Biochemist: The target is a ChrR Cupin-like domain-containing protein from Modestobacter sp. DSM 44400.

Target sequence: MDPDERIPYRGEQPYGVSDDLVVLGALDIDASDERLWVSQARDVTFRPLLLSVSQGYFVNILRVRRSGILSRHRHAGPVHALTLRGRWHYLEHDWWAEEGGYSFEPPGDIHTLEVPDGVEEMTTLFHVTGAYI

Starting minibinder: HKEEATEEDLQKLEEELIELAKNGSAEEIDKAITEFFNKYSVSDLEELNEMAKRMFELAMEAIENEEDYEVQPKFFMIHPMLGYIKVQLQQ

Backbone model:
């Protein structure tokens, strides 16, 4: 291997390639500008990172500063979650999402999201796919 | 070169989006939102956020009624779309 051959692809890009997105420091949630957060409900905000309607997915960071039942919903496609702070679970399942954990939800179930008492803040990155079927 | 949306324009958009969530398709929802924000500027970002919140509440109501599990995902499509647009308009 010649260490000096750092040659990027120089050919034509495939048709229909979307622009890249880079959000530096996205996981440093304490440093983020509050204008990036959208109110969902009392003490519940989300920060959009990515929306692709044509490809049917979005990425939001949810920030919850209260306990209790936050939502009940059905996802048409799979959901990936990375819990950044706190903990949460669905009433319908025995597992818990813990800080630093990754969870995967296959499509179709109705889920009831609860943040338990004693959690001052829960922050989770949700990557929702198959949102439009 | 875009017109500023009036309160009446925003109310008409919301009524259209609710109808499309109940009886339309995801493609029709995307088209309605895209056409509106291509045509209008929106300065009232607080009202846009309130519209997004109402879509979330409608999504909760749809599942509680157990009448149509296809309706709730459409409200959950609209809710993050409006939130994303609010953030984009702040830039």
């Amino acid at each position: 291997m010649d260490p000096d051959e750092r040659i990027p692809y120089r050919g034509e890009q495939p048709y229909g390639v979307s622009d890249d997105l880079v959000v530096l420091g996205a996981l440093d949630i304490d440093a983020s500008d509050e204008r990036l957060w959208v109110s969902q409900a009392r003490d519940v905000t989300f920060r959009p990172l990515l929306l692709s309607v044509s490809q049917g997915y979005f990425v939001n960071i949810l920030r919850v500063r209260r306990s209790g039942i936050l939502s009940r919903h059905r996802h048409a496609g799979p959901v990936h979650a990375l819990t950044l702070r706190g903990r949460w679970h669905y009433l319908e399942h025995d597992w818990w999402a813990e800080e630093g954990g990754y969870s995967f939800e296959p499509p179709g179930d109705i889920h009831t999201l609860e943040v338990p008492d004693g959690v001052e803040e829960m922050t989770t990155l949700f990557h929702v796919t198959g949102a439009y079927i | 070169h875009k017109e500023e949306a009036t309160e009446e324009d925003l109310q008409k958009l919301e009524e259209e989006l609710i109808e499309l969530a109940k009886n339309g398709s995801a493609e029709e929802i995307d088209k309605a939102i895209t056409e509106f924000f291509n045509k209008y500027s929106v300065s009232d970002l607080e009202e846009l956020n309130e519209m997004a919140k109402r879509m979330f509440e409608l999504a909760m109501e749809a599942i509680e009624n157990e009448e149509d599990y296809e309706v709730q995902p459409k409200f959950f499509m609209i809710h993050p779309m409006l939130g994303y647009i609010k953030v984009q308009l702040q830039q």

Structural biologist: All structures and binding effects here are computed rather than measured.

Biochemist: What does F76I do in the binder's fourth helix?

Structural biologist: Its predicted effect is negative. Phe76 rests against target His73, whereas isoleucine meets target Phe58 instead. Binder Ile63 and Tyr69 also let go of target Ile110, and binder Gln72 loses its hydrogen bond to the target's Arg72 backbone.

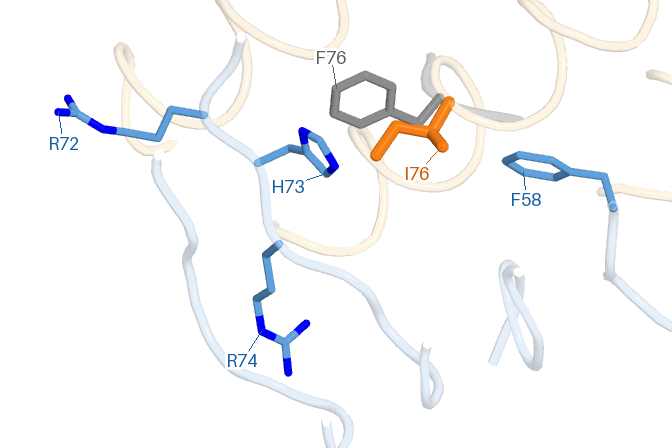
F76I near target Phe58, Arg72, His73 and Arg74, with the old side chain gray, the new one orange and target residues blue. In every panel, a dashed line is a polar contact in that particular model; the description keeps to bonds found in a majority of the models.

Biochemist: And F76V?

Structural biologist: This is also a poorer predicted binder than the start. Valine makes no lasting target contact, and binder Gln72 loses its backbone hydrogen bonds to target Arg72 and Arg74. Both beta-branched replacements give up His73, so that contact may steady the neighboring interface.

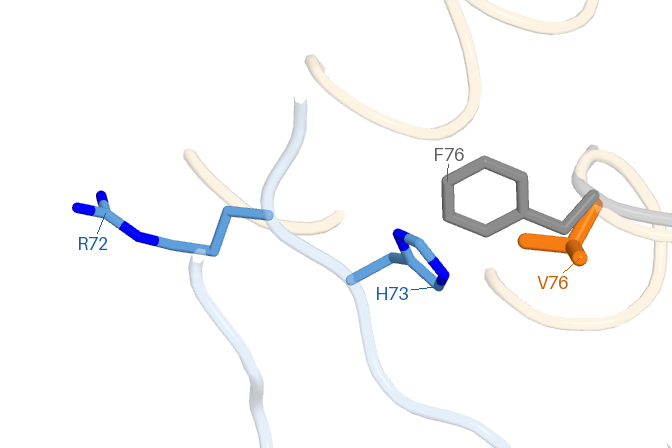
F76V beside target Arg72 and His73.

Biochemist: What about N49Y, in the third helix?

Structural biologist: It is predicted to be very harmful. Asn49 hydrogen-bonds to the backbone of target Ser39, and with tyrosine the binder has no reliable placement. A bulky ring probably cannot replace a short amide against that strand.

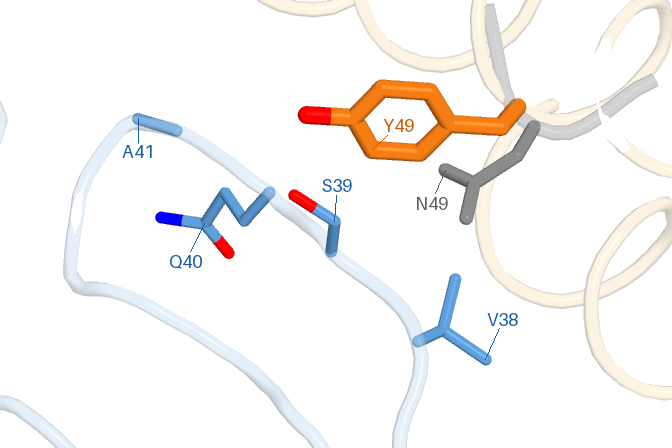
N49Y overlaid on the earlier pose, near target Val38, Ser39, Gln40 and Ala41.

Biochemist: How does M60L fare, further along that helix?

Structural biologist: The predicted effect is strongly negative. Met60 lies against target Ser71 and Arg72, while the mutant yields no trustworthy complex. Leucine's branching may fit poorly where a slender chain does.

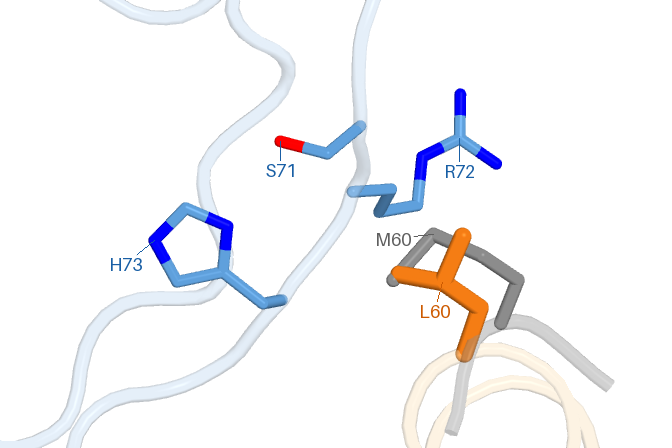
M60L beside target Ser71, Arg72 and His73.

Biochemist: What happens with K53L, also in the third helix?

Structural biologist: It makes a poorer predicted binder. Lys53 touches target Ser39 and Gln40, but leucine keeps only Gln40. Binder Ile63 and Lys86 also lose touch with target Arg72 and Val38, respectively. A purely hydrophobic group may be ill suited to this polar patch.

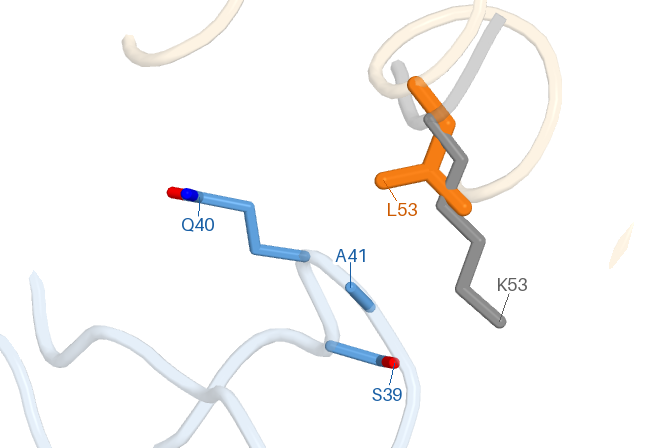
K53L near target Ser39, Gln40 and Ala41.

Biochemist: And D30N+K86Q, in the second and fourth helices?

Structural biologist: The pair is predicted to be harmless, with no real gain. Asn30 still touches target Val53, and Gln86 still touches target Val38, suggesting that neither contact needs a charge. Binder Gln72 loses its target contacts, at no apparent cost.

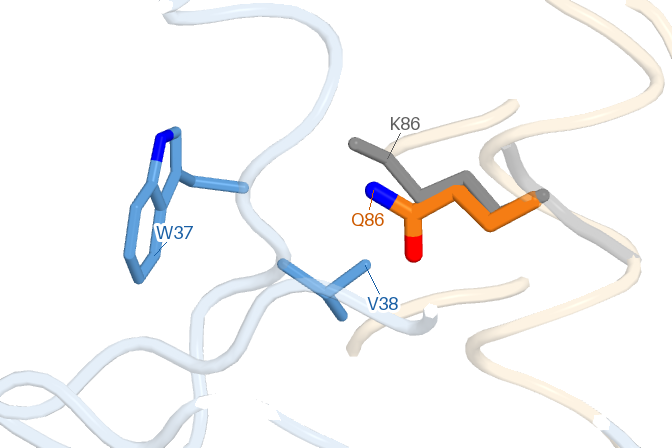
K86Q beside target Trp37 and Val38.

Biochemist: What does M60Q do?

Structural biologist: This swap is predicted to be helpful, and the mutant becomes the running best. Glutamine keeps methionine's contact with target Ser71 and adds a hydrogen bond to the target's Arg72 backbone, while binder Gln72 loses its own bond there. An unbranched stem with an amide tip seems well matched to that backbone.

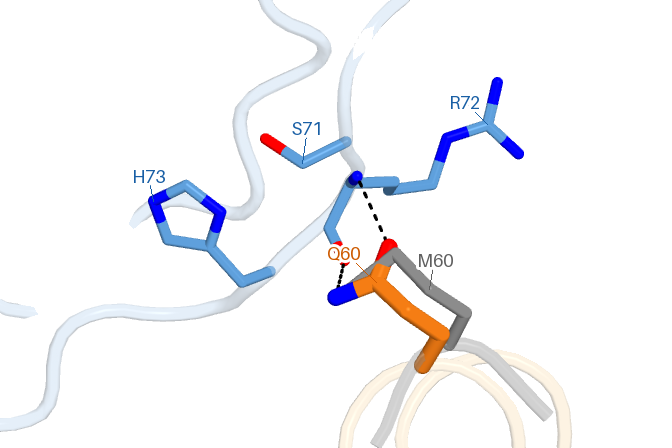
M60Q beside target Ser71, Arg72 and His73.

Biochemist: With Gln60 carried forward, what about K53E+G83A?

Structural biologist: That is a much poorer predicted binder. Glu53 preserves what Lys53 does in the running best, hydrogen-bonding to target Ser39 and touching Gln40. In the fourth helix, Gly83 only grazes target Val38, Phe46 and Pro48, whereas alanine presses against Val38 and Phe46. This mutant alone cannot tell us which swap is responsible.

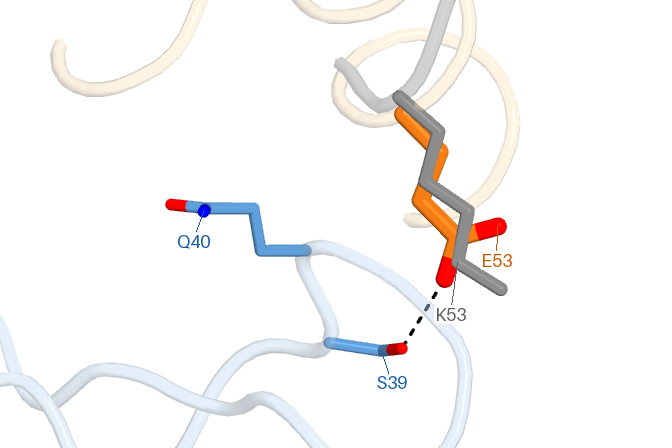
K53E beside target Ser39 and Gln40.

Biochemist: And K53E by itself?

Structural biologist: The predicted effect is neutral, so Lys53 stays. The contacts with target Ser39 and Gln40 survive the charge reversal. That points to G83A as the problem in the pair, probably because the helix sits too close to the target for an extra methyl group.

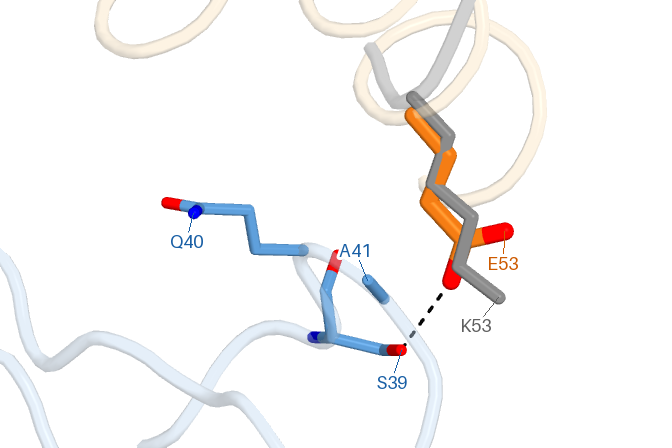
K53E near target Ser39, Gln40 and Ala41.

Biochemist: How about I63F, in the third helix?

Structural biologist: Predicted binding is essentially unchanged. Phenylalanine covers the same target residues as isoleucine: Arg72, His73 and Ile110. There seems to be room for a ring, but no reward for it.

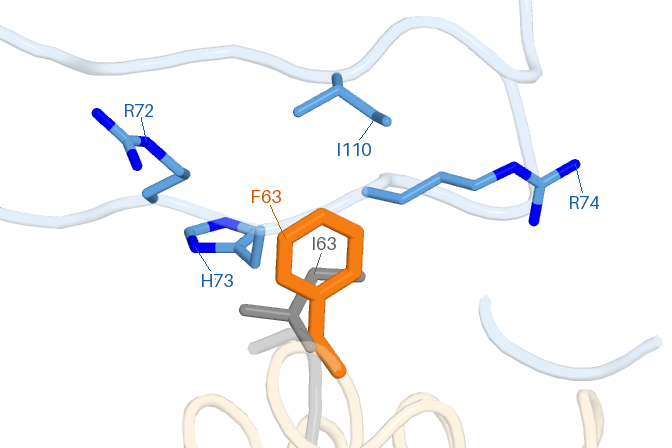
I63F near target Arg72, His73, Arg74 and Ile110.

Biochemist: What comes of F56L+Q60R, both in that helix?

Structural biologist: Together they are predicted to be very harmful. Phe56 spans target Gln40 and Ser71, but leucine reaches only Gln40. Arg60 loses glutamine's backbone hydrogen bond and its Ser71 contact, and merely brushes target Arg72. Lost packing or repulsion between the arginines could each contribute.

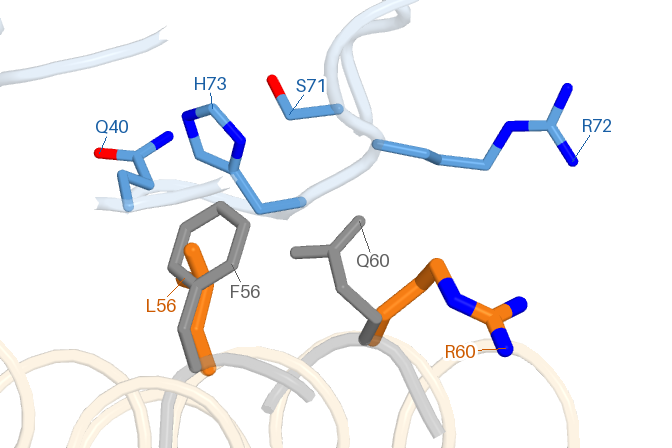
F56L+Q60R near target Gln40, Ser71, Arg72 and His73.

Biochemist: And K53H?

Structural biologist: Its predicted effect is strongly negative. Histidine hydrogen-bonds to the backbone of target Gln40 but abandons Ser39, as leucine does. Binder Met77 also leaves target Phe58, and a new bond from binder Lys86 to the target's Trp37 backbone does not compensate. Polarity alone appears insufficient here.

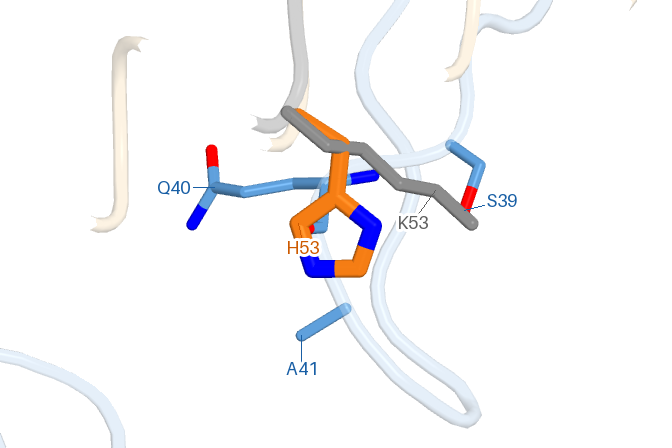
K53H near target Ser39, Gln40 and Ala41.

Biochemist: What about K53N+M81F?

Structural biologist: This mutant is predicted to bind about as well as the running best. Asn53 hydrogen-bonds to the backbone of target Ser39 and still touches Gln40. In the fourth helix, Phe81 takes over methionine's contacts with target Leu51 and Val53. The swaps could offset each other, but the tolerated residues at binder position 53 all keep hold of Ser39.

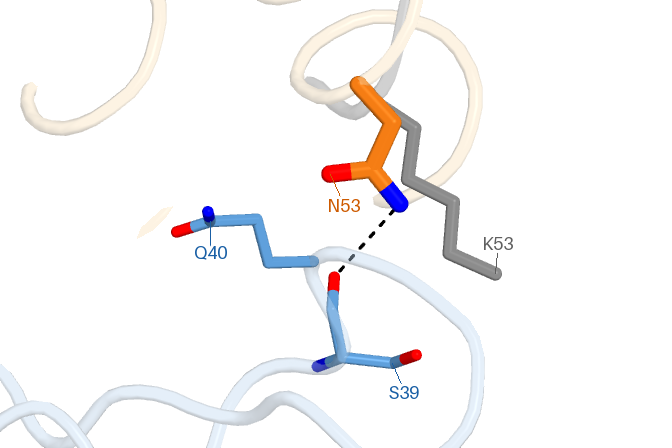
K53N beside target Ser39 and Gln40.

Biochemist: How does F56T+H79F do, across the third and fourth helices?

Structural biologist: It is a far poorer predicted binder. In the running best, Phe56 contacts target Gln40 and Ser71, and His79 contacts target Gln40 and Phe46. The mutant has no dependable binding arrangement. Changing two neighbors of Gln40 may disrupt that patch, though neither swap can be singled out.

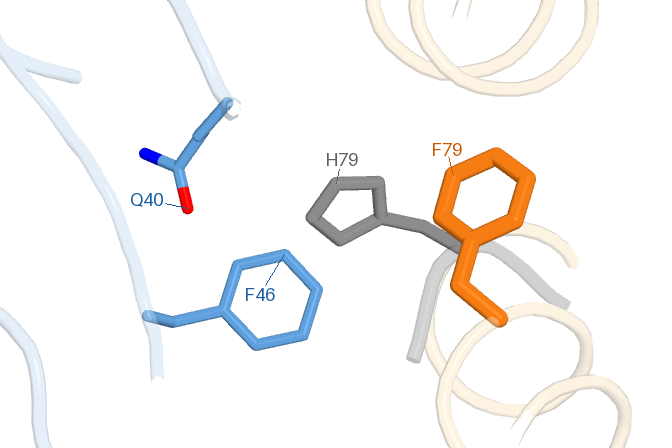
H79F overlaid on the earlier pose, near target Gln40 and Phe46.

Biochemist: And F56M+Q72L, in the same two helices?

Structural biologist: The predicted effect is severely negative, with no credible docked structure. The binder gives up the ring against target Gln40 and Ser71, along with the amide that hydrogen-bonds to the target's Arg74 backbone. Every mutant lacking Phe56 fares badly, but each carries a second swap, so the ring's importance remains an inference.

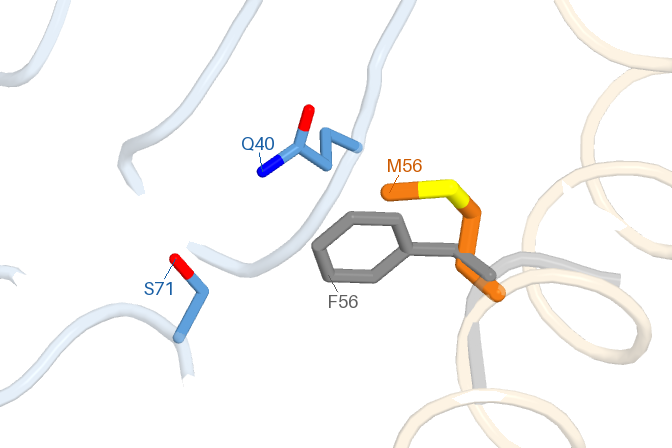
F56M overlaid on the earlier pose, near target Gln40 and Ser71.

Biochemist: What does D30E+A52V do?

Structural biologist: The predicted effect is positive, and both swaps join Gln60 in the running best. Glu30 touches target Val53 as aspartate does. In the third helix, Ala52 has no consistent contact, but valine reaches target Val38 and Phe46, plausibly filling a hydrophobic gap. Binder Glu64 gains a salt bridge with target Arg72, and binder His79 a hydrogen bond to target Gln40. Against that, binder Lys53 loses its bond to target Ser39, and binder Met77 leaves target Val53 and Phe58. The credit belongs to the pair.

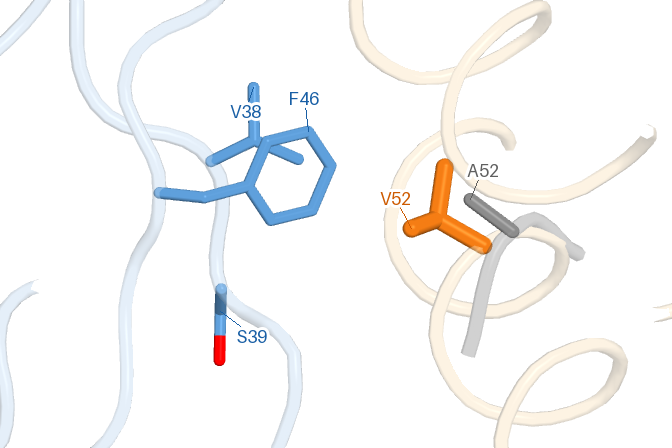
A52V near target Val38, Ser39 and Phe46.

Biochemist: What about A59H, also in the third helix?

Structural biologist: It is predicted to be harmless but no improvement, so Ala59 stays. Histidine reaches target His73, which alanine does not reliably touch. Binder Ile63 gains that contact too, while binder Tyr69 loses target Ile110, so the changes may cancel.

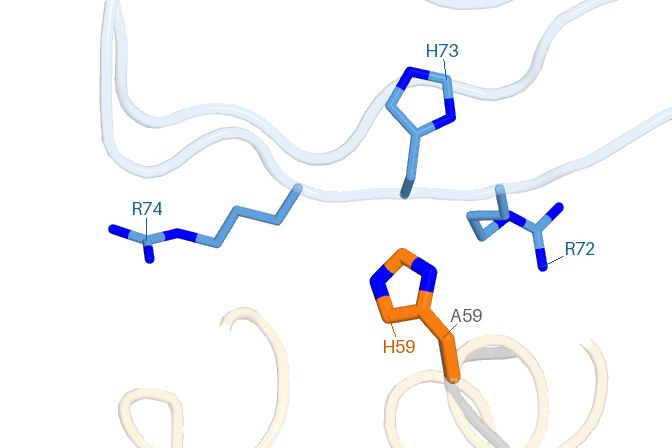
A59H near target Arg72, His73 and Arg74.

Biochemist: And F76D?

Structural biologist: This is a better predicted binder and becomes the running best. In the preceding design, Phe76 lies against target Phe58 and His75. Aspartate trades that packing for a hydrogen bond to target His73, although binder His79 loses its bond to target Gln40 and its contact with Phe46. Isoleucine and valine, tested in the starting design, miss His73, so engaging that histidine may matter more than hydrophobic bulk.

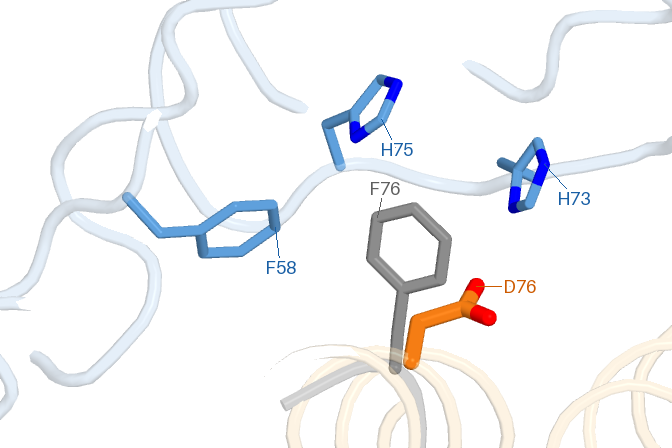
F76D near target Phe58, His73 and His75.

Biochemist: Which design is best overall?

Structural biologist: The one carrying D30E+A52V+M60Q+F76D. It is a far better predicted binder than the start, with a confidently modelled interface.

Final sequence: HKEEATEEDLQKLEEELIELAKNGSAEEIEKAITEFFNKYSVSDLEELNEMVKRMFELAQEAIENEEDYEVQPKFDMIHPMLGYIKVQLQQ

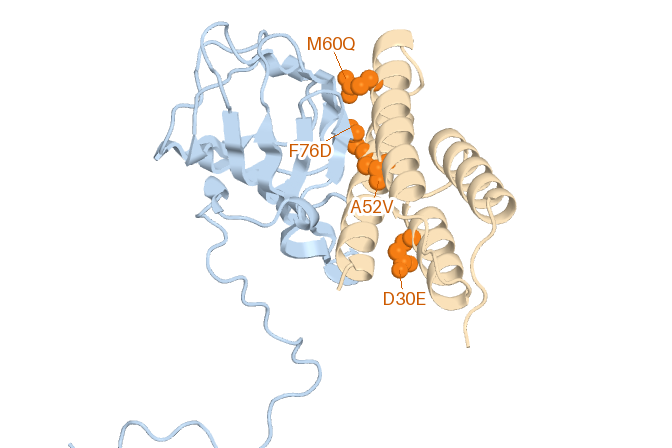
The final complex, with the target pale blue, the binder pale orange and side chains that differ from the start as orange spheres.

Biochemist: So what does this target want from a binder?

Structural biologist: The predictions favor well-placed polar groups on the third and fourth helices. Binder Asn49 and Gln60 offer amides to the target backbone at Ser39 and Arg72, and Asp76 hydrogen-bonds to target His73. Binder Gln72 and Glu64 add a backbone bond at target Arg74 and a salt bridge with target Arg72. Position 53 seems to need a polar side chain that reaches target Ser39, whatever its charge.

For packing, they favor binder Val52 against target Val38 and Phe46, introduced together with Glu30, and Phe56 across target Gln40 and Ser71. Binder Pro80, Met81, Tyr84 and Val87 cover the target's hydrophobic Phe58, Val53, Leu51, Pro48 and Leu36, though of these only Met81 is varied. Binder positions 59, 63, 81 and 86 appear to allow some freedom.

The predictions argue against tyrosine at binder position 49, leucine or histidine at 53, leucine at 60, and isoleucine or valine at 76. On evidence from paired swaps, they also favor keeping Phe56, avoiding arginine at 60 and leaving Gly83 without a side chain.